Researcher: The target is an AlpA family phage regulatory protein from Gammaproteobacteria: MSSLSEMAKRLGVSRMTLSHYANGTRGMGNFPKPVAGVLSGSVLYAWHEVADWLYQQNKISQPDYDVAKAAGAF

The starting antibody Fv, numbered sequentially along each chain, is: VH: EVQLVQSGAEVKKPGSSVKVSCKASGYTFTDSIMHWVRQAPGQGLEWIGEINPNIGNSNYNQKFKDRATLTVDKSTSTAYMELSSLRSEDTAVYYCARGRWISILQTVLDIWGQGTLVTVSS VL: DIQMTQSPSSVSASVGDRVTITCKASQGIDDDLAWYQQKPGKSPKLLIYAGNNLASGVPSRFSDSGSGTDFTLTISSLQPEDFATYFCQQEYLLPWTFGGGTKVEIK

Structure prediction before any mutation:
Amino acid sequence: MSSLSEMAKRLGVSRMTLSHYANGTRGMGNFPKPVAGVLSGSVLYAWHEVADWLYQQNKISQPDYDVAKAAGAF
Amino acid sequence: EVQLVQSGAEVKKPGSSVKVSCKASGYTFTDSIMHWVRQAPGQGLEWIGEINPNIGNSNYNQKFKDRATLTVDKSTSTAYMELSSLRSEDTAVYYCARGRWISILQTVLDIWGQGTLVTVSS
Amino acid sequence: DIQMTQSPSSVSASVGDRVTITCKASQGIDDDLAWYQQKPGKSPKLLIYAGNNLASGVPSRFSDSGSGTDFTLTISSLQPEDFATYFCQQEYLLPWTFGGGTKVEIK
Repeated sequence: MSSLSEMAKRLGVSRMTLSHYANGTRGMGNFPKPVAGVLSGSVLYAWHEVADWLYQQNKISQPDYDVAKAAGAF
Repeated sequence: EVQLVQSGAEVKKPGSSVKVSCKASGYTFTDSIMHWVRQAPGQGLEWIGEINPNIGNSNYNQKFKDRATLTVDKSTSTAYMELSSLRSEDTAVYYCARGRWISILQTVLDIWGQGTLVTVSS
Repeated sequence: DIQMTQSPSSVSASVGDRVTITCKASQGIDDDLAWYQQKPGKSPKLLIYAGNNLASGVPSRFSDSGSGTDFTLTISSLQPEDFATYFCQQEYLLPWTFGGGTKVEIK
């Protein structure tokens, strides 16, 4: 499970850019819902769901998606 | 050399459909997004949609969502755009264009096909 | 949809002139803007993308400035092959949208 900040770091983009996808300001909507709000003040996502969503939205290349999925398998 | 070669000009009647092909060469077809853009005579450019050739996922401009269908044939490295229920205002040159990745989350239309004139007339 | 307002619609210029073309987005688009050149009867050709990256083979007389909503394409010294129509395009939100174009003509 990952925060927006951790995912942005893995993707090499700003947290603000990824936040715009998560809040529906960018992209075609239906960004994955958080899988946990159980950490104090932190919303968490399933990294593989976010990577899958980016890929299905044509927002990540095949090589970068393959790297993202491999990282998520750990 | 990267090339996109489109099918020839078409003359269509209102209410019919057209299917334009775009054959890619000189790059790995499934590594880039394919886009479709049209240009009415003397007008600007209008984005129709995009398709990921690897998985077949498409995003459409909402204006065309009910009439446009984007498909690919990976075995021939060919993309297709079908537009149904044609009207006279659909008269335009239709382009395919390769979306090259310049970074994560970002593509540009770096190579364009030669265009296919579709004329819709009574 | 993000509206892209391009001005002027045309400009008459001489070889050697400095030409500027502006493009205004209806909302902030960071530097997610591309510029295209189109000659009559030809497909568009990518010139500049993502905040001043020149496409392959594009001469250094072409440049882009701006961010957010206001962008400018500059041709520092117009050459005979530069007489064409120029379009901006935002790459921030789908649907991708284009400016209405600026025709650069011989004076």

Modeller: Every structure and binding outcome here is a computed prediction, not a laboratory measurement.

Researcher: With H: and L: marking the antibody's heavy and light chains, and target residues unprefixed, the first step is L:Y92F. The starting design has no reliable placement, so its contacts are unknown. Would this substitution strengthen the grip?

Modeller: No, predicted binding stays roughly where it was. L:F92 rests against H20 and R26, and its backbone hydrogen-bonds to R26, but the start remains the current lead.

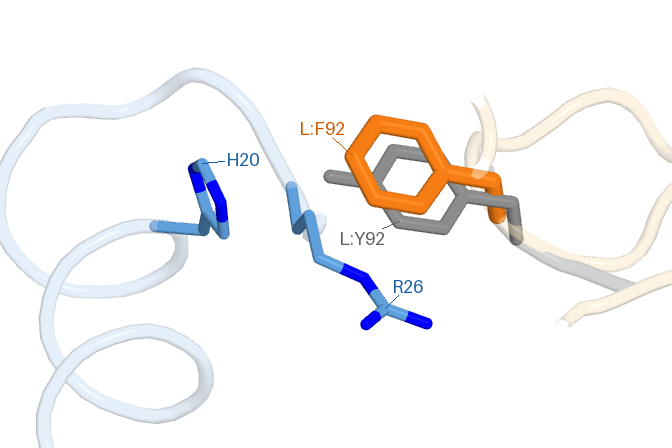
L:Y92F near H20 and R26, with the old side chain gray, the new one orange and target residues blue. Here and below, any dashes link polar atoms that lie close in one sampled model; the text goes by what most predictions agree on, which may be fewer bonds.

Researcher: With H:N52W, H:N57K and H:W101F, does the binder hold on any differently?

Modeller: Yes, it is predicted to hold less well. No dependable arrangement emerges, so the cost cannot be traced to any one substitution.

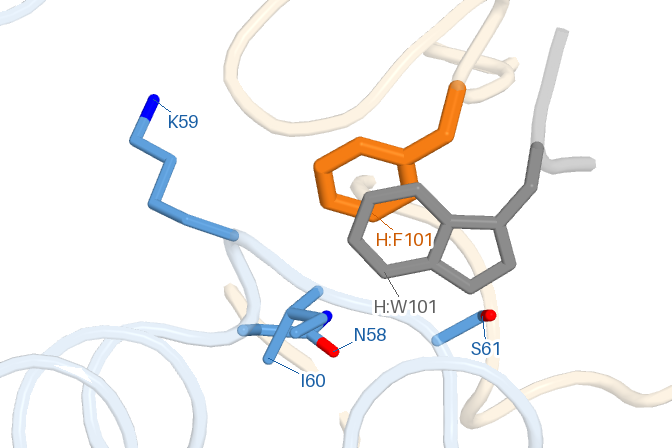
H:W101F with target N58, K59, I60 and S61.

Researcher: Would one anticipate H:L105Y, in CDR-H3, to bind less well than the current lead?

Modeller: Yes, weaker binding is anticipated. Tyrosine may be too bulky here, though there are no trustworthy contacts to confirm that.

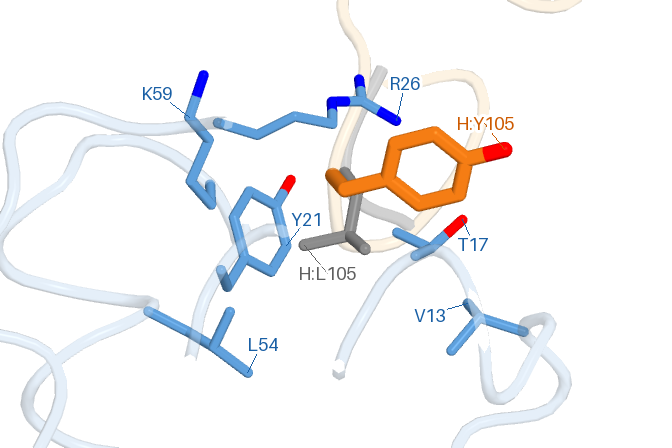
H:L105Y with target V13, T17, Y21, R26, L54 and K59.

Researcher: True or false: H:I33L, H:N54Y and H:N57S together would outperform the current lead.

Modeller: False, the predictions roughly tie. H:L33 lies against N58, H:Y54 meets Q62, and the H:S57 backbone hydrogen-bonds to N58. These contacts bring no clear advantage, and the set is dropped.

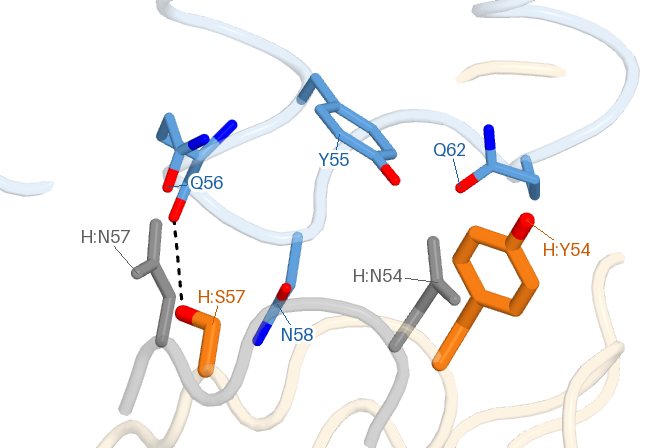
H:N57S and H:N54Y with target Y55, Q56, N58 and Q62.

Researcher: What would you expect H:N54L, H:N57S and H:N59T, all in CDR-H2, to do to binding?

Modeller: I would expect them to weaken it. Replacing these asparagines may cost hydrogen bonds, but the variant's position is too uncertain to tell.

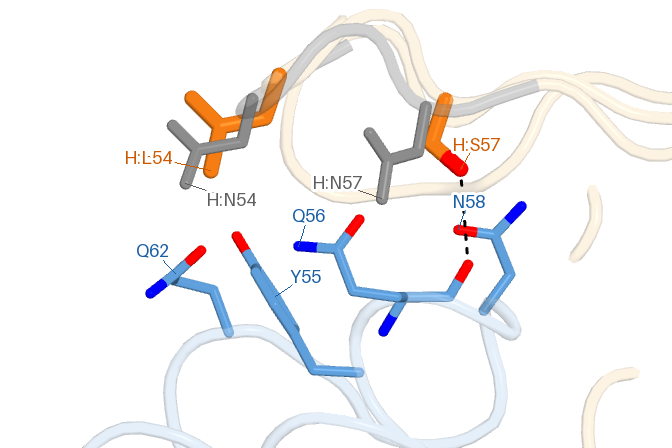
H:N57S and H:N54L with target Y55, Q56, N58 and Q62.

Researcher: Would H:I104Y, in CDR-H3, strengthen the grip?

Modeller: No, computed binding is about the same, with no settled placement to interpret. The start still leads.

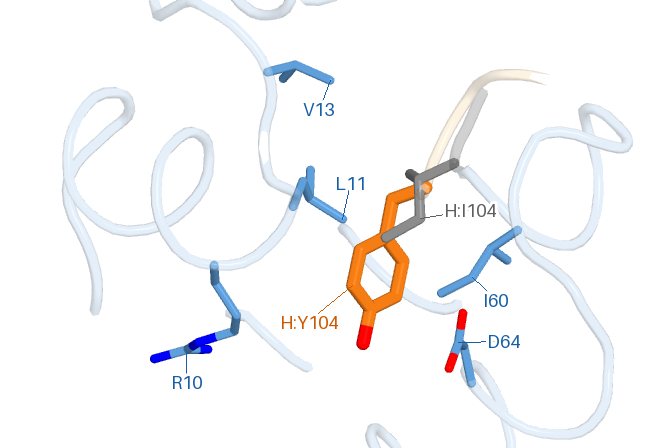
H:I104Y with target R10, L11, V13, I60 and D64.

Researcher: If we swap in L:L93N, in CDR-L3, does the hold change?

Modeller: Yes, it is predicted to hold better, and this becomes the current lead. L:N93 hydrogen-bonds to the backbone of T25 and G27 and sits against R26. Its amide probably helps anchor this target loop through bonds that a leucine side chain cannot make.

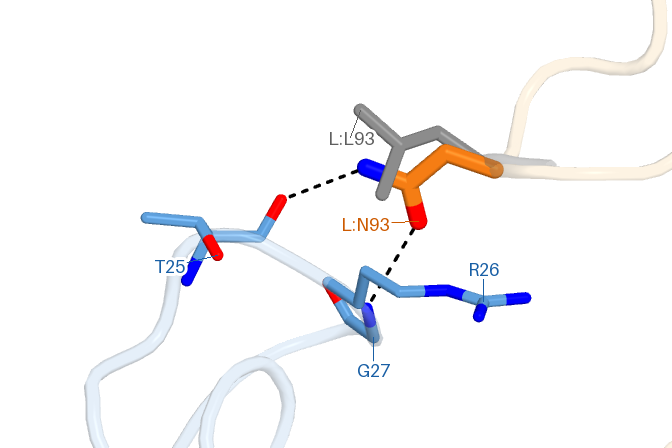
L:L93N with target T25, R26 and G27.

Researcher: The next step combines H:E50T, H:N52Y and H:W101S. In the current lead, H:E50 hydrogen-bonds to N58, H:N52 grazes Y55 and N58, and H:W101 lies across N58, K59, I60 and S61. Would one anticipate weaker binding?

Modeller: Yes, far weaker binding is anticipated, and the antibody no longer docks convincingly. Losing tryptophan's broad surface or the glutamate's hydrogen bond could be responsible, as could crowding by tyrosine.

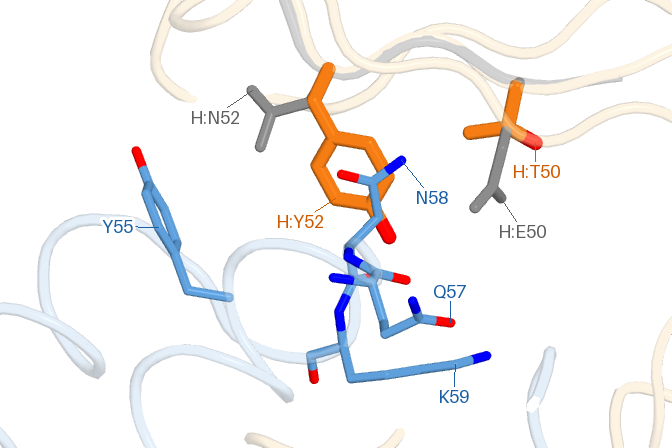
H:N52Y and H:E50T laid onto the earlier design's pose, with target Y55, Q57, N58 and K59.

Researcher: Take L:Y92F on this lead, where the tyrosine hydrogen-bonds to H20 and holds R26 through packing and a backbone hydrogen bond. True or false: the variant would do better.

Modeller: False, they are predicted to be about level, so tyrosine stays. Phenylalanine keeps the R26 interactions and leans on H20 without the hydrogen bond, suggesting that the hydroxyl adds little.

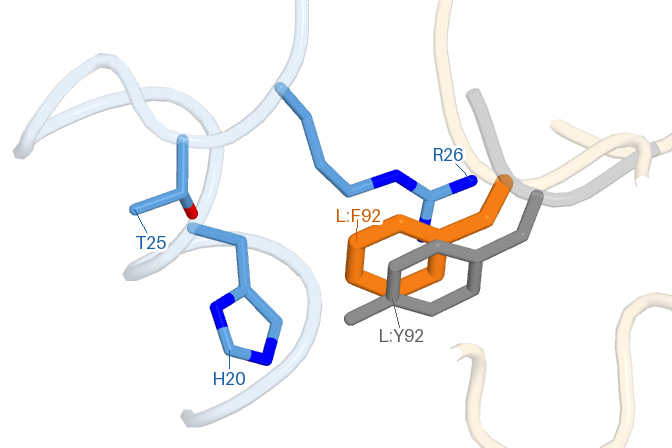
L:Y92F with target H20, T25 and R26.

Researcher: What would you expect from H:I33L alone? This CDR-H1 isoleucine rests against N58.

Modeller: Stronger binding is predicted, and it joins L:L93N in the current lead. Leucine also rests against N58, so the contacts do not explain the gain. Its different branching may fit better, a benefit perhaps hidden earlier by the accompanying substitutions or the different background.

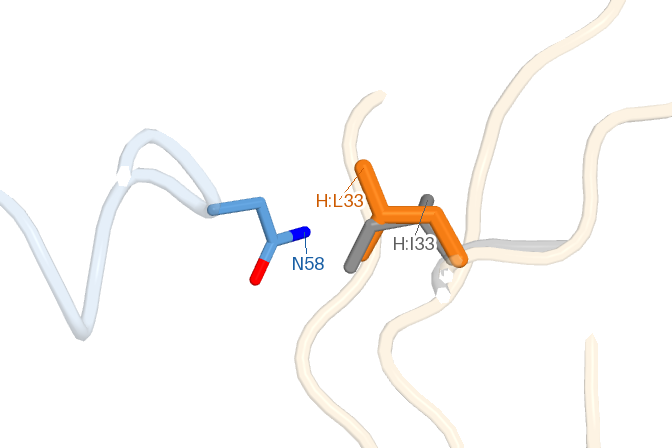
H:I33L with target N58.

Researcher: If we now add L:Y92F, where tyrosine still engages H20 and R26 as before, does the binder hold any differently?

Modeller: Not really; the modelled hold is much the same, and the current lead stands. The ring meets H20, T25 and R26, and the backbone bond to R26 persists. Again the hydroxyl seems dispensable.

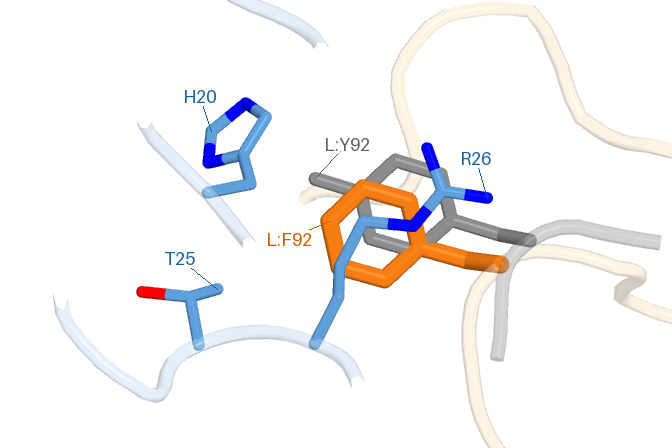
L:Y92F beside target H20, T25 and R26.

Researcher: Consider H:I104R, L:Y92Q and L:N93H. H:I104 nestles against L11 and I60, L:Y92 holds H20 and R26, and L:N93 grips T25 through G27. Would one anticipate poorer binding?

Modeller: Yes, much poorer binding is anticipated, with no credible placement. Putting a charge beside hydrophobic residues, removing an aromatic ring and replacing the backbone-binding amide could each contribute.

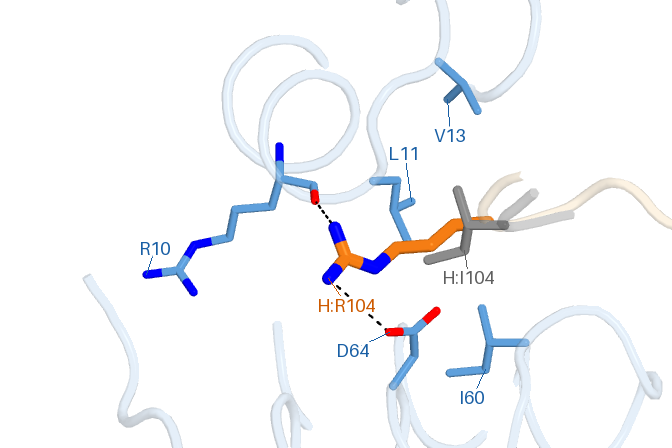
H:I104R with target R10, L11, V13, I60 and D64.

Researcher: Now take H:I104A, L:E91I and L:Y92F. H:I104 and L:Y92 have those same contacts, while L:E91 has no lasting target partner. True or false: this would outperform the current lead.

Modeller: True, it is predicted to bind better, and all three carry forward. H:A104 touches L11 and D64, and its backbone hydrogen-bonds to that of S61. L:I91 just brushes R26, while L:F92 meets H20, T25 and R26 and keeps the backbone bond.

Nearby, H:L105 gives up its packing and backbone bond with K59 to reach L11, T17 and L18, and H:N52 loses a hydrogen bond to N58. The smaller alanine may let CDR-H3 settle against those helical residues, but this step cannot credit any single substitution.

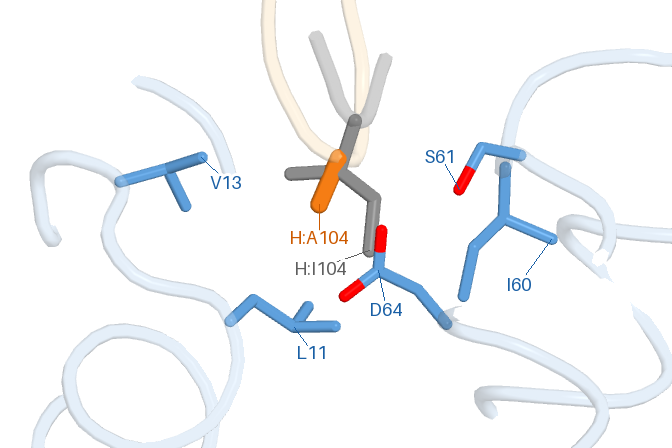
H:I104A with target L11, V13, I60, S61 and D64.

Researcher: Would H:A104V, replacing the alanine that meets L11, D64 and the S61 backbone, strengthen the grip?

Modeller: No, it greatly weakens the predicted grip. Valine touches L11 and V13 but loses D64 and the S61 bond. H:L105 leaves L11, T17 and L18 for Y21, L54 and a backbone bond with K59. Branching next to the backbone probably prevents the close seating that alanine allows.

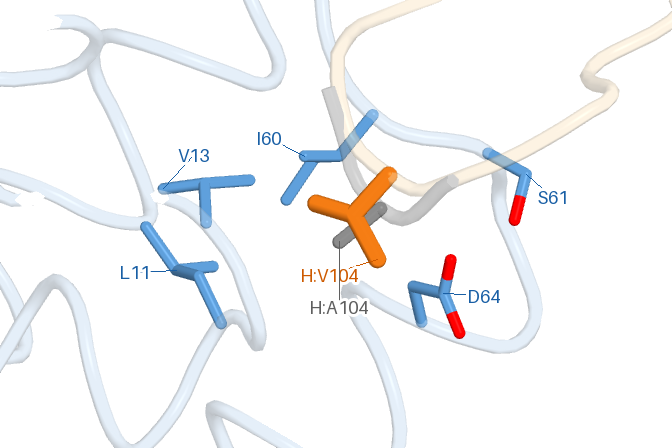
H:A104V with target L11, V13, I60, S61 and D64.

Researcher: What would you expect from H:N52D, H:R100E and H:Q106S? H:N52 only skims Y55 and N58, H:R100 has no persistent target contact, and H:Q106 grazes R26.

Modeller: I would expect far weaker binding. No reliable complex emerges, and such light contacts do not explain the loss. The shift toward negative charge or a change in loop shape might.

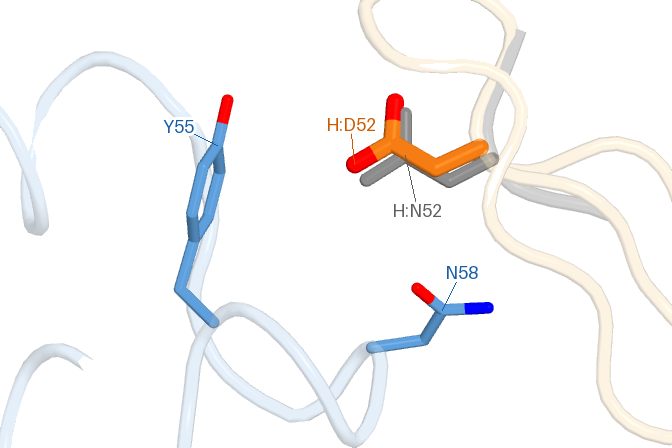
H:N52D with target Y55 and N58.

Researcher: Which design is best overall?

Modeller: The one carrying H:I33L, H:I104A, L:E91I, L:Y92F and L:L93N: VH: EVQLVQSGAEVKKPGSSVKVSCKASGYTFTDSLMHWVRQAPGQGLEWIGEINPNIGNSNYNQKFKDRATLTVDKSTSTAYMELSSLRSEDTAVYYCARGRWISALQTVLDIWGQGTLVTVSS VL: DIQMTQSPSSVSASVGDRVTITCKASQGIDDDLAWYQQKPGKSPKLLIYAGNNLASGVPSRFSDSGSGTDFTLTISSLQPEDFATYFCQQIFNLPWTFGGGTKVEIK

Its predicted binding is far better than the start's, with moderate confidence in the interface.

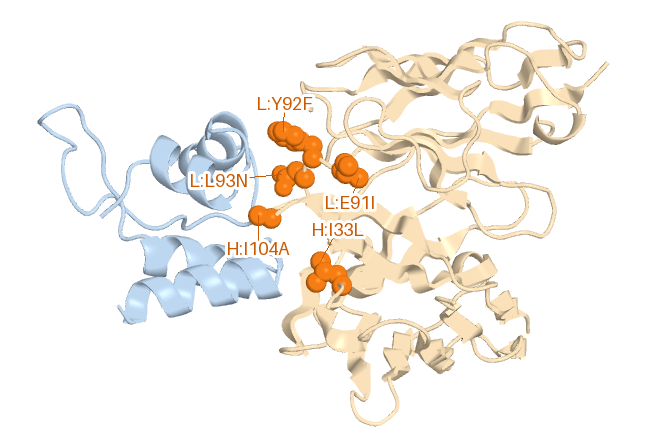
The final complex, with the target pale blue, the binder pale orange and side chains that differ from the start as orange spheres.

Researcher: What does this target want from a binder?

Modeller: Around the T25 to G27 loop, the predictions favor an amide at L:93 for bonding to the backbone, beside an aromatic ring at L:92, either tyrosine or phenylalanine. L:D32 adds a salt bridge to R26, and L:D30 a hydrogen bond to H20.

At the largely hydrophobic patch around L11, they favor a small alanine at H:104 and leucine at H:105. Along Y55 to Q62, they favor leucine at H:33 against N58 and the broad H:W101 over K59, I60 and S61. Asparagines H:N54, H:N57 and H:N59 supply hydrogen bonds there, while H:I55 covers Y55 and L:L94 meets K59.

The predictions argue against valine at H:104 and, at least in the starting background, tyrosine at H:105. With evidence only from combined substitutions, they also discourage replacing H:W101, stripping the CDR-H2 asparagines, placing arginine at H:104 or making the heavy-chain loops more acidic.